The starting design was an 87-residue helical minibinder, modelled with its first and fourth helices and a loop against the Fe2+/Zn2+ uptake regulation protein from Paenibacillus.

Target sequence: MNRNSMISFVQSDSKREPVHLTQQREAVLSFVNQAESPATAIEIYLGMRATTKRISLSTVYCSLKYFVKNGIVRELNEDHTSKRYECIAK

Starting binder: SRRIALALVDIHFGDDVPMTESFRNQLAQAYVDFFAAIRRDPSERNVERGVRRQEDIFRRNMPDRELAEDEIDAMRSHLRDIMHMMQ

Folding the sequences together gives this model.
């Protein structure tokens, strides 16, 4: 690993959110993975609140964007309706 | 309505953002104005106007906090989803 790669990795790791935020992202992913059908961000938020998870809607949107960017979740139905989200098949 | 707008402030931002009553009320008014704009013209232009207004309110009330691009994108997704739900 060259010096520039190590510096880039350390900077990326040092910008990571606190541990509890990682747990919130994992909870969002778990919900999406267990959902019977693709769900909107608002549906995911409401479902998580029903199970007493404390989470803001902003965190749900940010988490979904993170998972889409990393190829874990896909966005569906982009035209004229709210986007729906589902785990990419393993 | 203003009751719905205040609830949306709490729903979207939750406890993640420390808010004074004035800050909270400014955001609620922004939602009220957004609802009126979307009822007249449900368009991406009005979504972007709503986002810019939320950004302005944040920057005035939290001048030392830099808004991240993913936070602005969350505002946009939220307002777009509200627009779609109102149709």
């Amino acid at each position: 690993m060259n010096r520039n790669s190590m510096i880039s990795f350390v900077q990326s790791d040092s910008k990571r959110e606190p541990v509890h935020l990682t747990q919130q992202r994992e909870a969002v992913l778990s919900f999406v993975n267990q959902a019977e059908s693709p769900a909107t961000a608002i549906e995911i938020y409401l479902g998580m609140r029903a199970t007493t998870k404390r989470i803001s809607l902003s965190t749900v949107y940010c988490s979904l964007k993170y998972f889409v960017k990393n190829g874990i979740v896909r966005e569906l139905n982009e035209d004229h309706t709210s986007k729906r989200y589902e785990c990419i098949a393993k | 309505s203003r009751r719905i707008a205040l609830a949306l402030v709490d729903i979207h931002f939750g406890d993640d953002v420390p808010m004074t009553e004035s800050f909270r009320n400014q955001l609620a008014q922004a939602y009220v104005d957004f609802f009126a704009a979307i009822r007249r013209d449900p368009s991406e232009r009005n979504v972007e106007r709503g986002v810019r207004r939320q950004e302005d309110i944040f920057r005035r009330n939290m001048p030392d906090r830099e808004l991240a691009e993913d936070e602005i994108d969350a505002m946009r997704s939220h307002l777009r989803d509200i627009m779609h739900m109102m149709q």

On binder helix 1, Ile11 and His12 made backbone hydrogen bonds with target Leu57 and Ser58. In the following loop, Asp15 formed a salt bridge with target Arg54, and Asp16 hydrogen-bonded to target Ser56 and Thr59. Helix 4 gathered Ala74, Ser77, His78 and Asp81 around target Tyr61. Farther along it, His84 met the target loop holding His80, Thr81 and Ser82, while Met85 rested on target Ile42.

All structures and outcomes here are a model's predictions, plausible but never checked by experiment.

## Mutant 1: D81R

D81R sent computed binding sharply down from the starting design. Binder Asp81, on helix 4, had lain against target Tyr61 and hydrogen-bonded to it and to target Ser82. With arginine, the binder could not be placed reliably. A long, positive side chain probably could not replace a compact hydrogen-bond acceptor, and the start remained the working design.

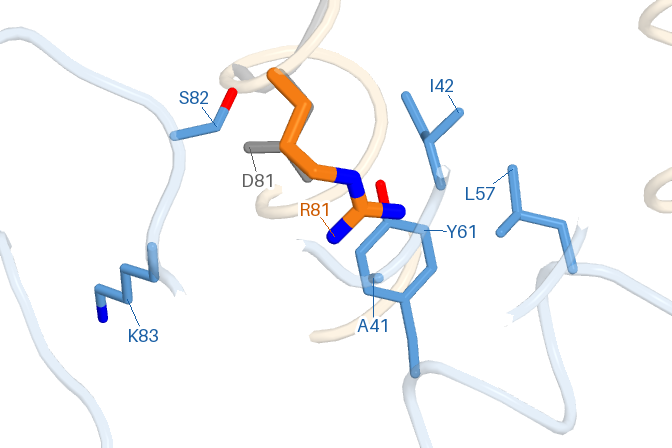
D81R laid onto the earlier pose, with the old side chain gray, the new one orange and target residues, including Ile42, Tyr61, Ser82 and Lys83, blue. Each close-up shows one of several predicted models, with close polar atoms joined by dashes; the text counts only contacts that most of the models share.

## Mutant 2: H84Q

H84Q was predicted to destabilize the complex and was not kept. Near the end of helix 4, glutamine preserved histidine's packing against target His80 and Thr81 and its hydrogen bond to the Thr81 backbone, but lost the bond to the target Ser82 backbone. A flexible amide may also fit this loop less well than a flat ring.

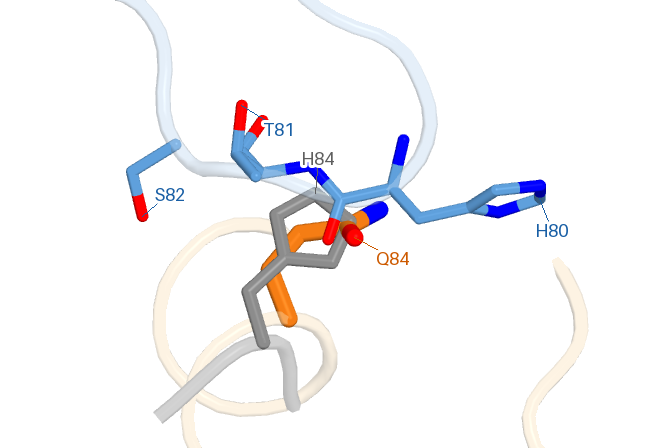
H84Q beside target His80, Thr81 and Ser82.

## Mutant 3: I11A+S77G

Computed binding went down with I11A+S77G. On helix 1, Ala11 still reached target Tyr45 and kept the backbone bond to target Leu57, but no longer packed against that leucine. On helix 4, Gly77 only grazed target Tyr61. Binder His12 also lost its hydrogen bond to target Ser58 and its contact with Tyr61, and binder Asp16 let go of target Thr59. Either lost hydrophobic bulk or a more flexible helix could be responsible, and neither mutation was kept.

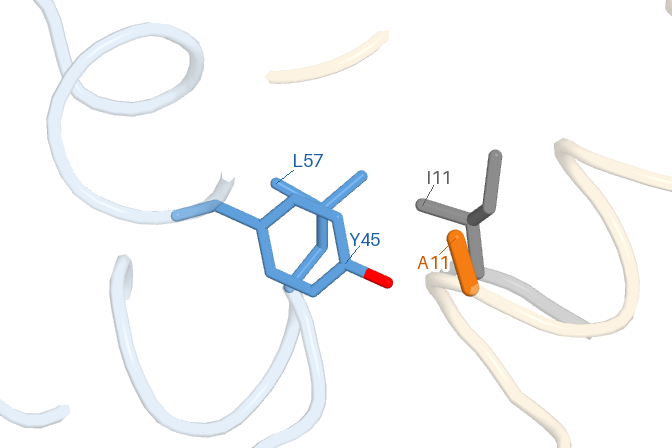
I11A next to target Tyr45 and Leu57.

## Mutant 4: D73S

D73S was predicted to destabilize the complex severely. Binder Asp73, on helix 4, had only brushed target Lys65, yet the serine mutant had no dependable binding mode. That faint contact does not explain so large an effect, although a negative charge near the lysine may have mattered. Aspartate stayed.

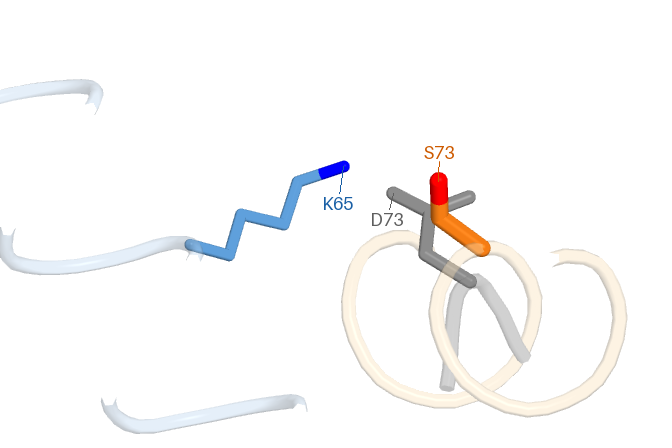
D73S laid onto the earlier pose, near target Lys65.

## Mutant 5: S77A

S77A left computed binding about where it was. Alanine sat against target Tyr61 as serine had, suggesting that this helix 4 position did not need a hydroxyl. The working design kept its serine.

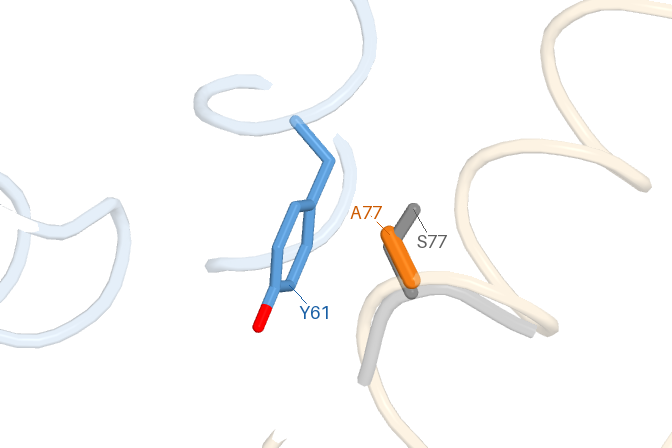
S77A alongside target Tyr61.

## Mutant 6: H12E

With H12E, computed binding fell steeply, and the mutation was dropped. Binder His12 had leaned on target Ser58 and Tyr61 while its backbone bonded to that of Ser58. The mutant gave no trustworthy arrangement of the complex. Glutamate offers the same backbone, so the likely trouble was replacing a ring with a charge that is costly to shield from water.

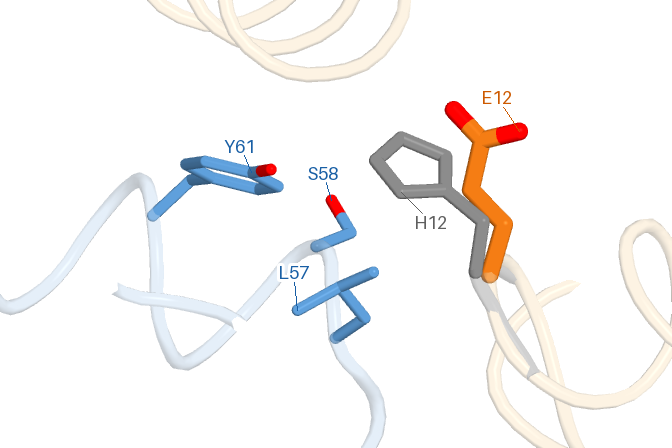
H12E laid onto the earlier pose, with target Leu57, Ser58 and Tyr61.

## Mutant 7: H84S+M85H

A large destabilization was predicted for H84S+M85H, and neither mutation was carried forward. Binder His84 had held the target loop from His80 to Ser82, and binder Met85 had covered target Ile42. With both replaced, the binder's placement became uncertain. Serine may have been too short for the loop, or histidine too polar for the isoleucine, but this mutant could not separate the effects.

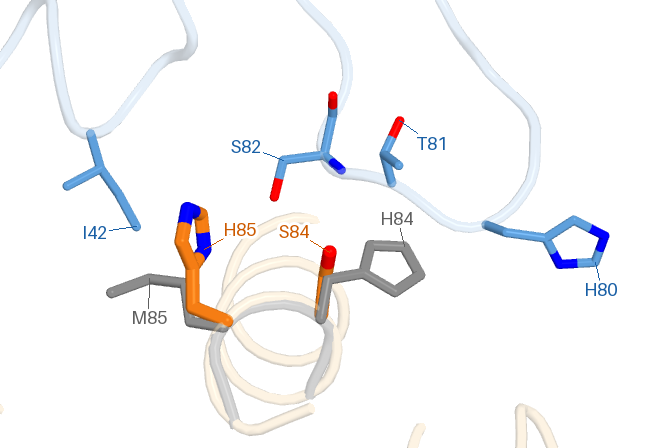
H84S+M85H laid onto the earlier pose, with target Ile42, His80, Thr81 and Ser82.

## Mutant 8: I11T

I11T drove computed binding far down. Binder Ile11 had nestled against target Tyr45 and Leu57, and no convincing pose emerged with threonine. Both side chains branch at the beta carbon, but threonine is smaller and carries a hydroxyl, which probably suited this hydrophobic patch poorly. Isoleucine was retained.

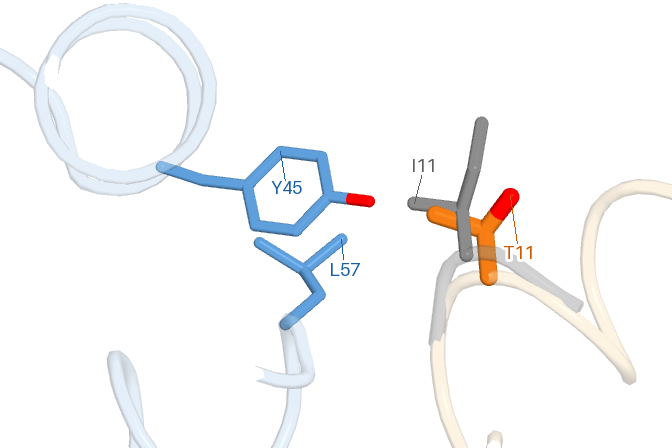
I11T with target Tyr45 and Leu57.

## Mutant 9: M85N

M85N was predicted to destabilize the complex greatly and was discarded. Binder Met85 had offered target Ile42 a flexible, nonpolar surface, and with the short, polar asparagine the model could not settle on a placement. Together with H84S+M85H, this suggested that the end of helix 4 needed a hydrophobic side chain here.

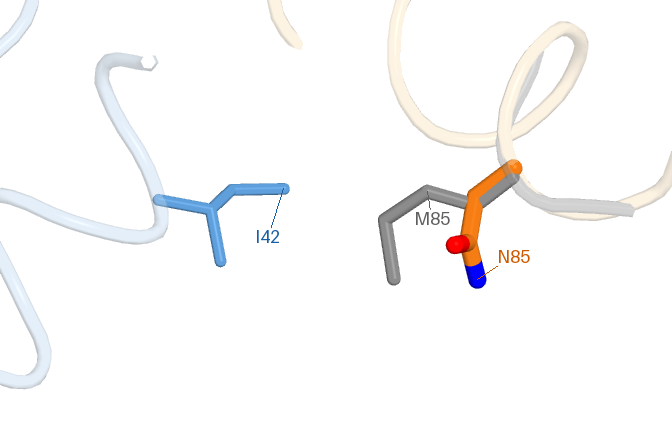
M85N laid onto the earlier pose, beside target Ile42.

## Mutant 10: D81T

Computed binding dropped with D81T. The binder adopted a different pose, in which its Thr81 lay against target Leu57 and the hydrogen bonds to target Tyr61 and Ser82 were gone. Threonine's hydroxyl apparently could not stand in for the carboxylate, and the working design was unchanged.

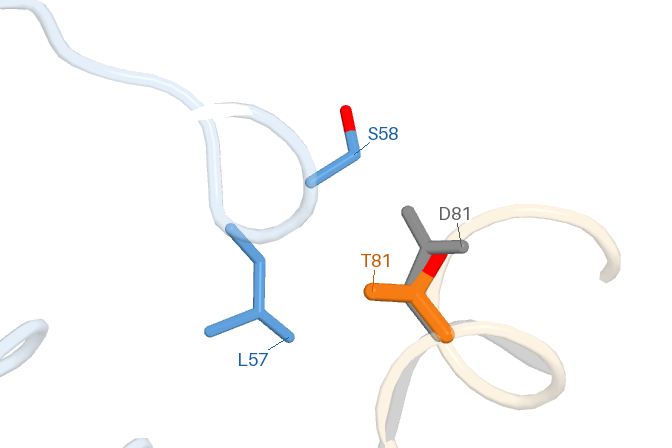
D81T with the old binder laid onto the new pose, near target Leu57 and Ser58.

## Mutant 11: A74H

A74H brought a steep fall in computed binding and was set aside. Binder Ala74 had tucked its methyl group against target Tyr61, whereas histidine left the complex without a well-defined pose. Helix 4 probably ran too close to the target here to admit a ring.

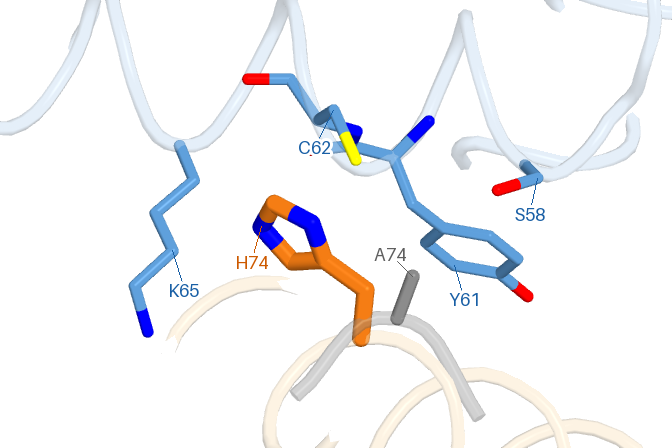
A74H laid onto the earlier pose, among target Ser58, Tyr61, Cys62 and Lys65.

## Mutant 12: L67D

L67D was predicted to stabilize the complex, and this mutant became the working design. Binder position 67 lay in the loop before helix 4, where neither leucine nor aspartate made lasting contact with the target, so the contacts do not explain the gain. Aspartate might have favored a loop shape that positioned the helix well.

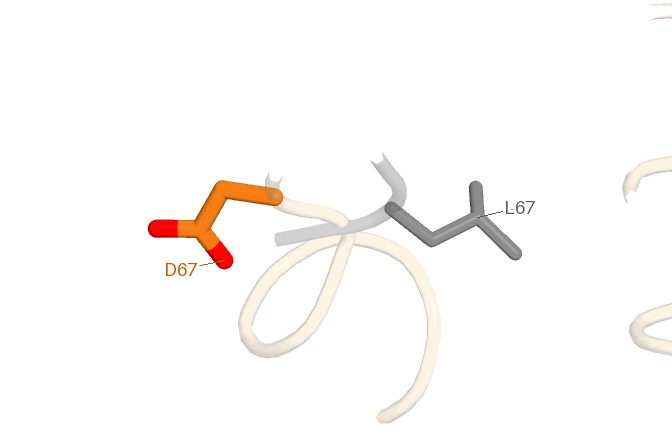
L67D with the old binder laid onto the new pose and no target residue close enough to draw.

## Mutant 13: A36S

Adding A36S to the new working design made no real difference to computed binding. This position on binder helix 2 had no persistent contact with the target as either alanine or serine, which fits the neutral result. The mutation was not kept.

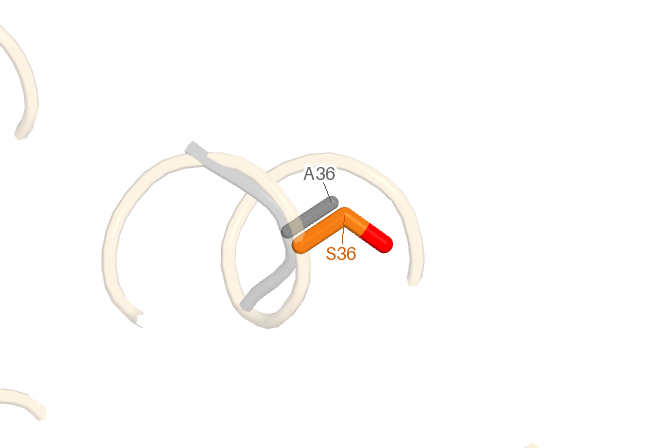
A36S, with no target residue near enough to show.

## Mutant 14: D81T

D81T, now in the presence of L67D, lowered computed binding sharply. Binder Asp81 had both packed against and hydrogen-bonded to target Tyr61 and Ser82. Threonine only skimmed target Ile42 and Tyr61, and the pose shifted. Since the binder moved in both backgrounds, the aspartate probably helped hold helix 4 in register, and it stayed.

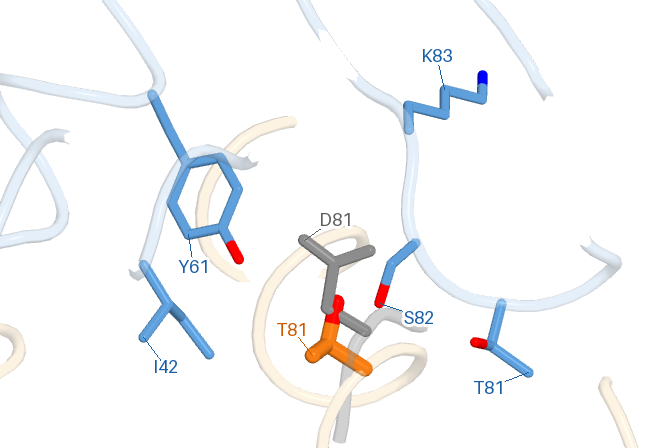
D81T among target Ile42, Tyr61, Thr81, Ser82 and Lys83.

## Mutant 15: H12F

Computed binding went up with H12F. Binder Phe12 kept the backbone bond to target Ser58 and packed against target Leu57 and Ser58, where histidine had met Ser58 and Tyr61. A nonpolar ring plausibly suited the leucine better, enough to outweigh the loss of the hydrogen bond from binder Asp81 to target Ser82. H12F joined L67D in the working design.

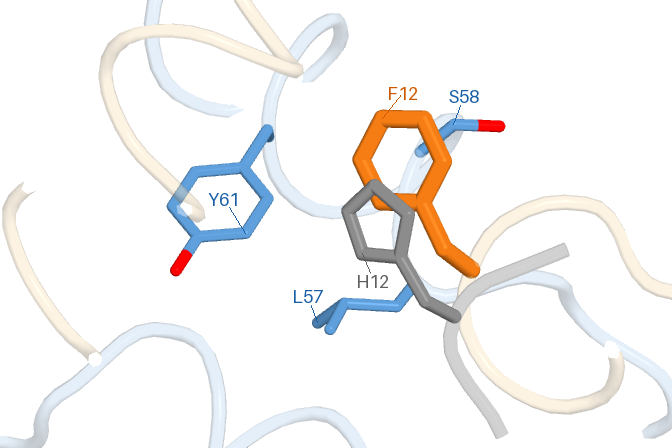
H12F beside target Leu57, Ser58 and Tyr61.

## Mutant 16: I11V

I11V was predicted to leave the stability of the complex essentially unchanged, so isoleucine stayed. Valine preserved the packing against target Tyr45 and Leu57 and the backbone bond to Leu57. Because valine is nearly the shape of threonine, polarity was the likelier problem with I11T, although that mutant was made in an earlier background.

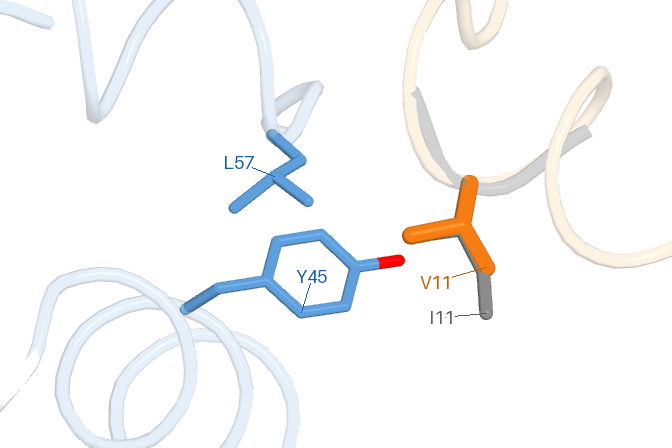
I11V next to target Tyr45 and Leu57.

## Mutant 17: D73E

Computed binding held about level with D73E, which was not adopted. In the working design, binder Asp73 rested against target Lys65, whereas glutamate found no consistent partner. Meanwhile, binder Phe12 gained contact with target Tyr61, and binder Glu71 hydrogen-bonded to target Ser58. Set beside D73S, this hinted that negative charge mattered more here than a particular contact.

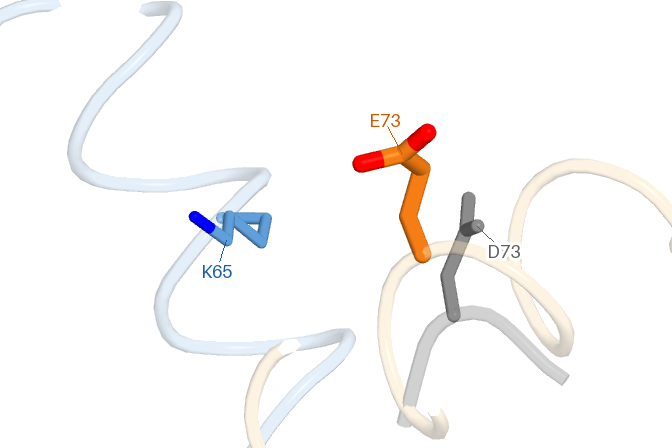
D73E shown with target Lys65.

## Mutant 18: F12N+D70L

F12N+D70L was predicted to destabilize the complex heavily and was rejected. Binder Asn12 made backbone hydrogen bonds with target Leu57 and Ser58 but lacked the ring's packing. On helix 4, position 70 hardly reached target Cys62 before or after. Binder Ile11 stopped packing against target Leu57, as did binder Asp81 against target Ser82, and new contacts from binder Phe13 and Glu71 to target Ser58 did not compensate. Losing the ring would fit the H12E result, but D70L also removed a charge and may have contributed.

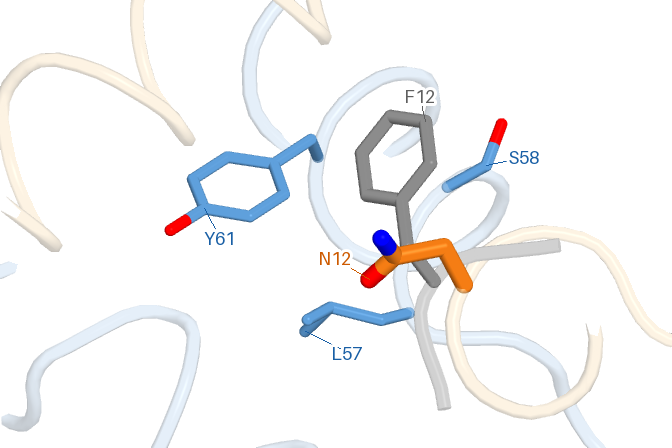
F12N with target Leu57, Ser58 and Tyr61.

## Mutant 19: H78F+H84Y

H78F+H84Y raised computed binding, and both helix 4 mutations entered the working design. Binder Phe78 kept histidine's contacts with target Leu57 and Tyr61 and also reached target Ile42, plausibly filling a hydrophobic patch more completely. Binder Tyr84 stayed against target His80 and Thr81 without histidine's bond to the Thr81 backbone, suggesting that ring packing could suffice there.

Binder Glu71 gained a hydrogen bond to target Ser58, and binder Asp81 traded its packing against target Ser82 for a hydrogen bond. Neither mutation was tried alone, so the credit belongs to the pair.

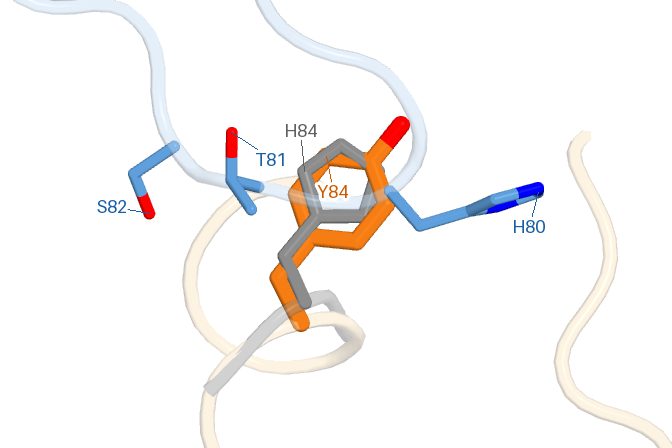
H84Y beside target His80, Thr81 and Ser82.

## The final design and what the target wants

The best design carried H12F+L67D+H78F+H84Y. Its computed binding was far above that of the start, and its interface was predicted with confidence.

Final binder: SRRIALALVDIFFGDDVPMTESFRNQLAQAYVDFFAAIRRDPSERNVERGVRRQEDIFRRNMPDREDAEDEIDAMRSFLRDIMYMMQ

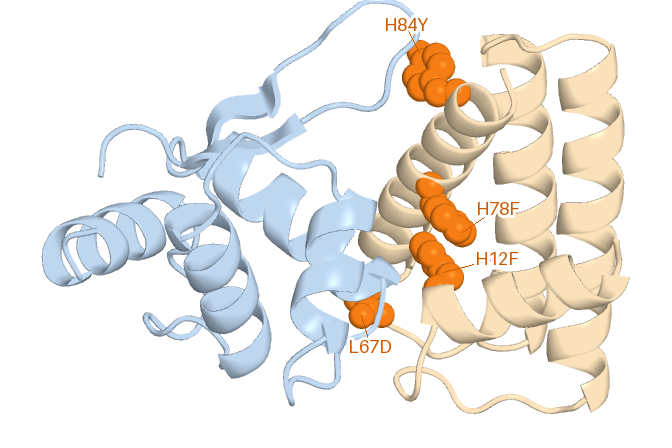
The whole final complex, with the target pale blue, the binder pale orange and the side chains that differ from the start as orange spheres.

The predictions favored nonpolar cover for target Ile42, Tyr45, Leu57 and Tyr61. On the binder, that meant isoleucine or valine at 11, phenylalanine at 12 and methionine at 85. Phenylalanine at 78 was favored together with tyrosine at 84, whose ring lay against target His80 and Thr81. Beside target Tyr61, small binder residues fitted: alanine at 74, and serine or alanine at 77.

Among polar positions, the predictions favored binder Asp81 for hydrogen bonding to target Tyr61 and Ser82, an acidic residue at binder position 73 near target Lys65, and aspartate at binder loop position 67. Binder Asp15 and Asp16 engaged target Arg54, Ser56 and Thr59 in both the starting and final designs, but were never varied.

The changes to avoid, by these predictions, were polar replacements at binder positions 11, 12 and 85, bulk at 74, glutamine at 84, and loss of the carboxylate at 73 or 81.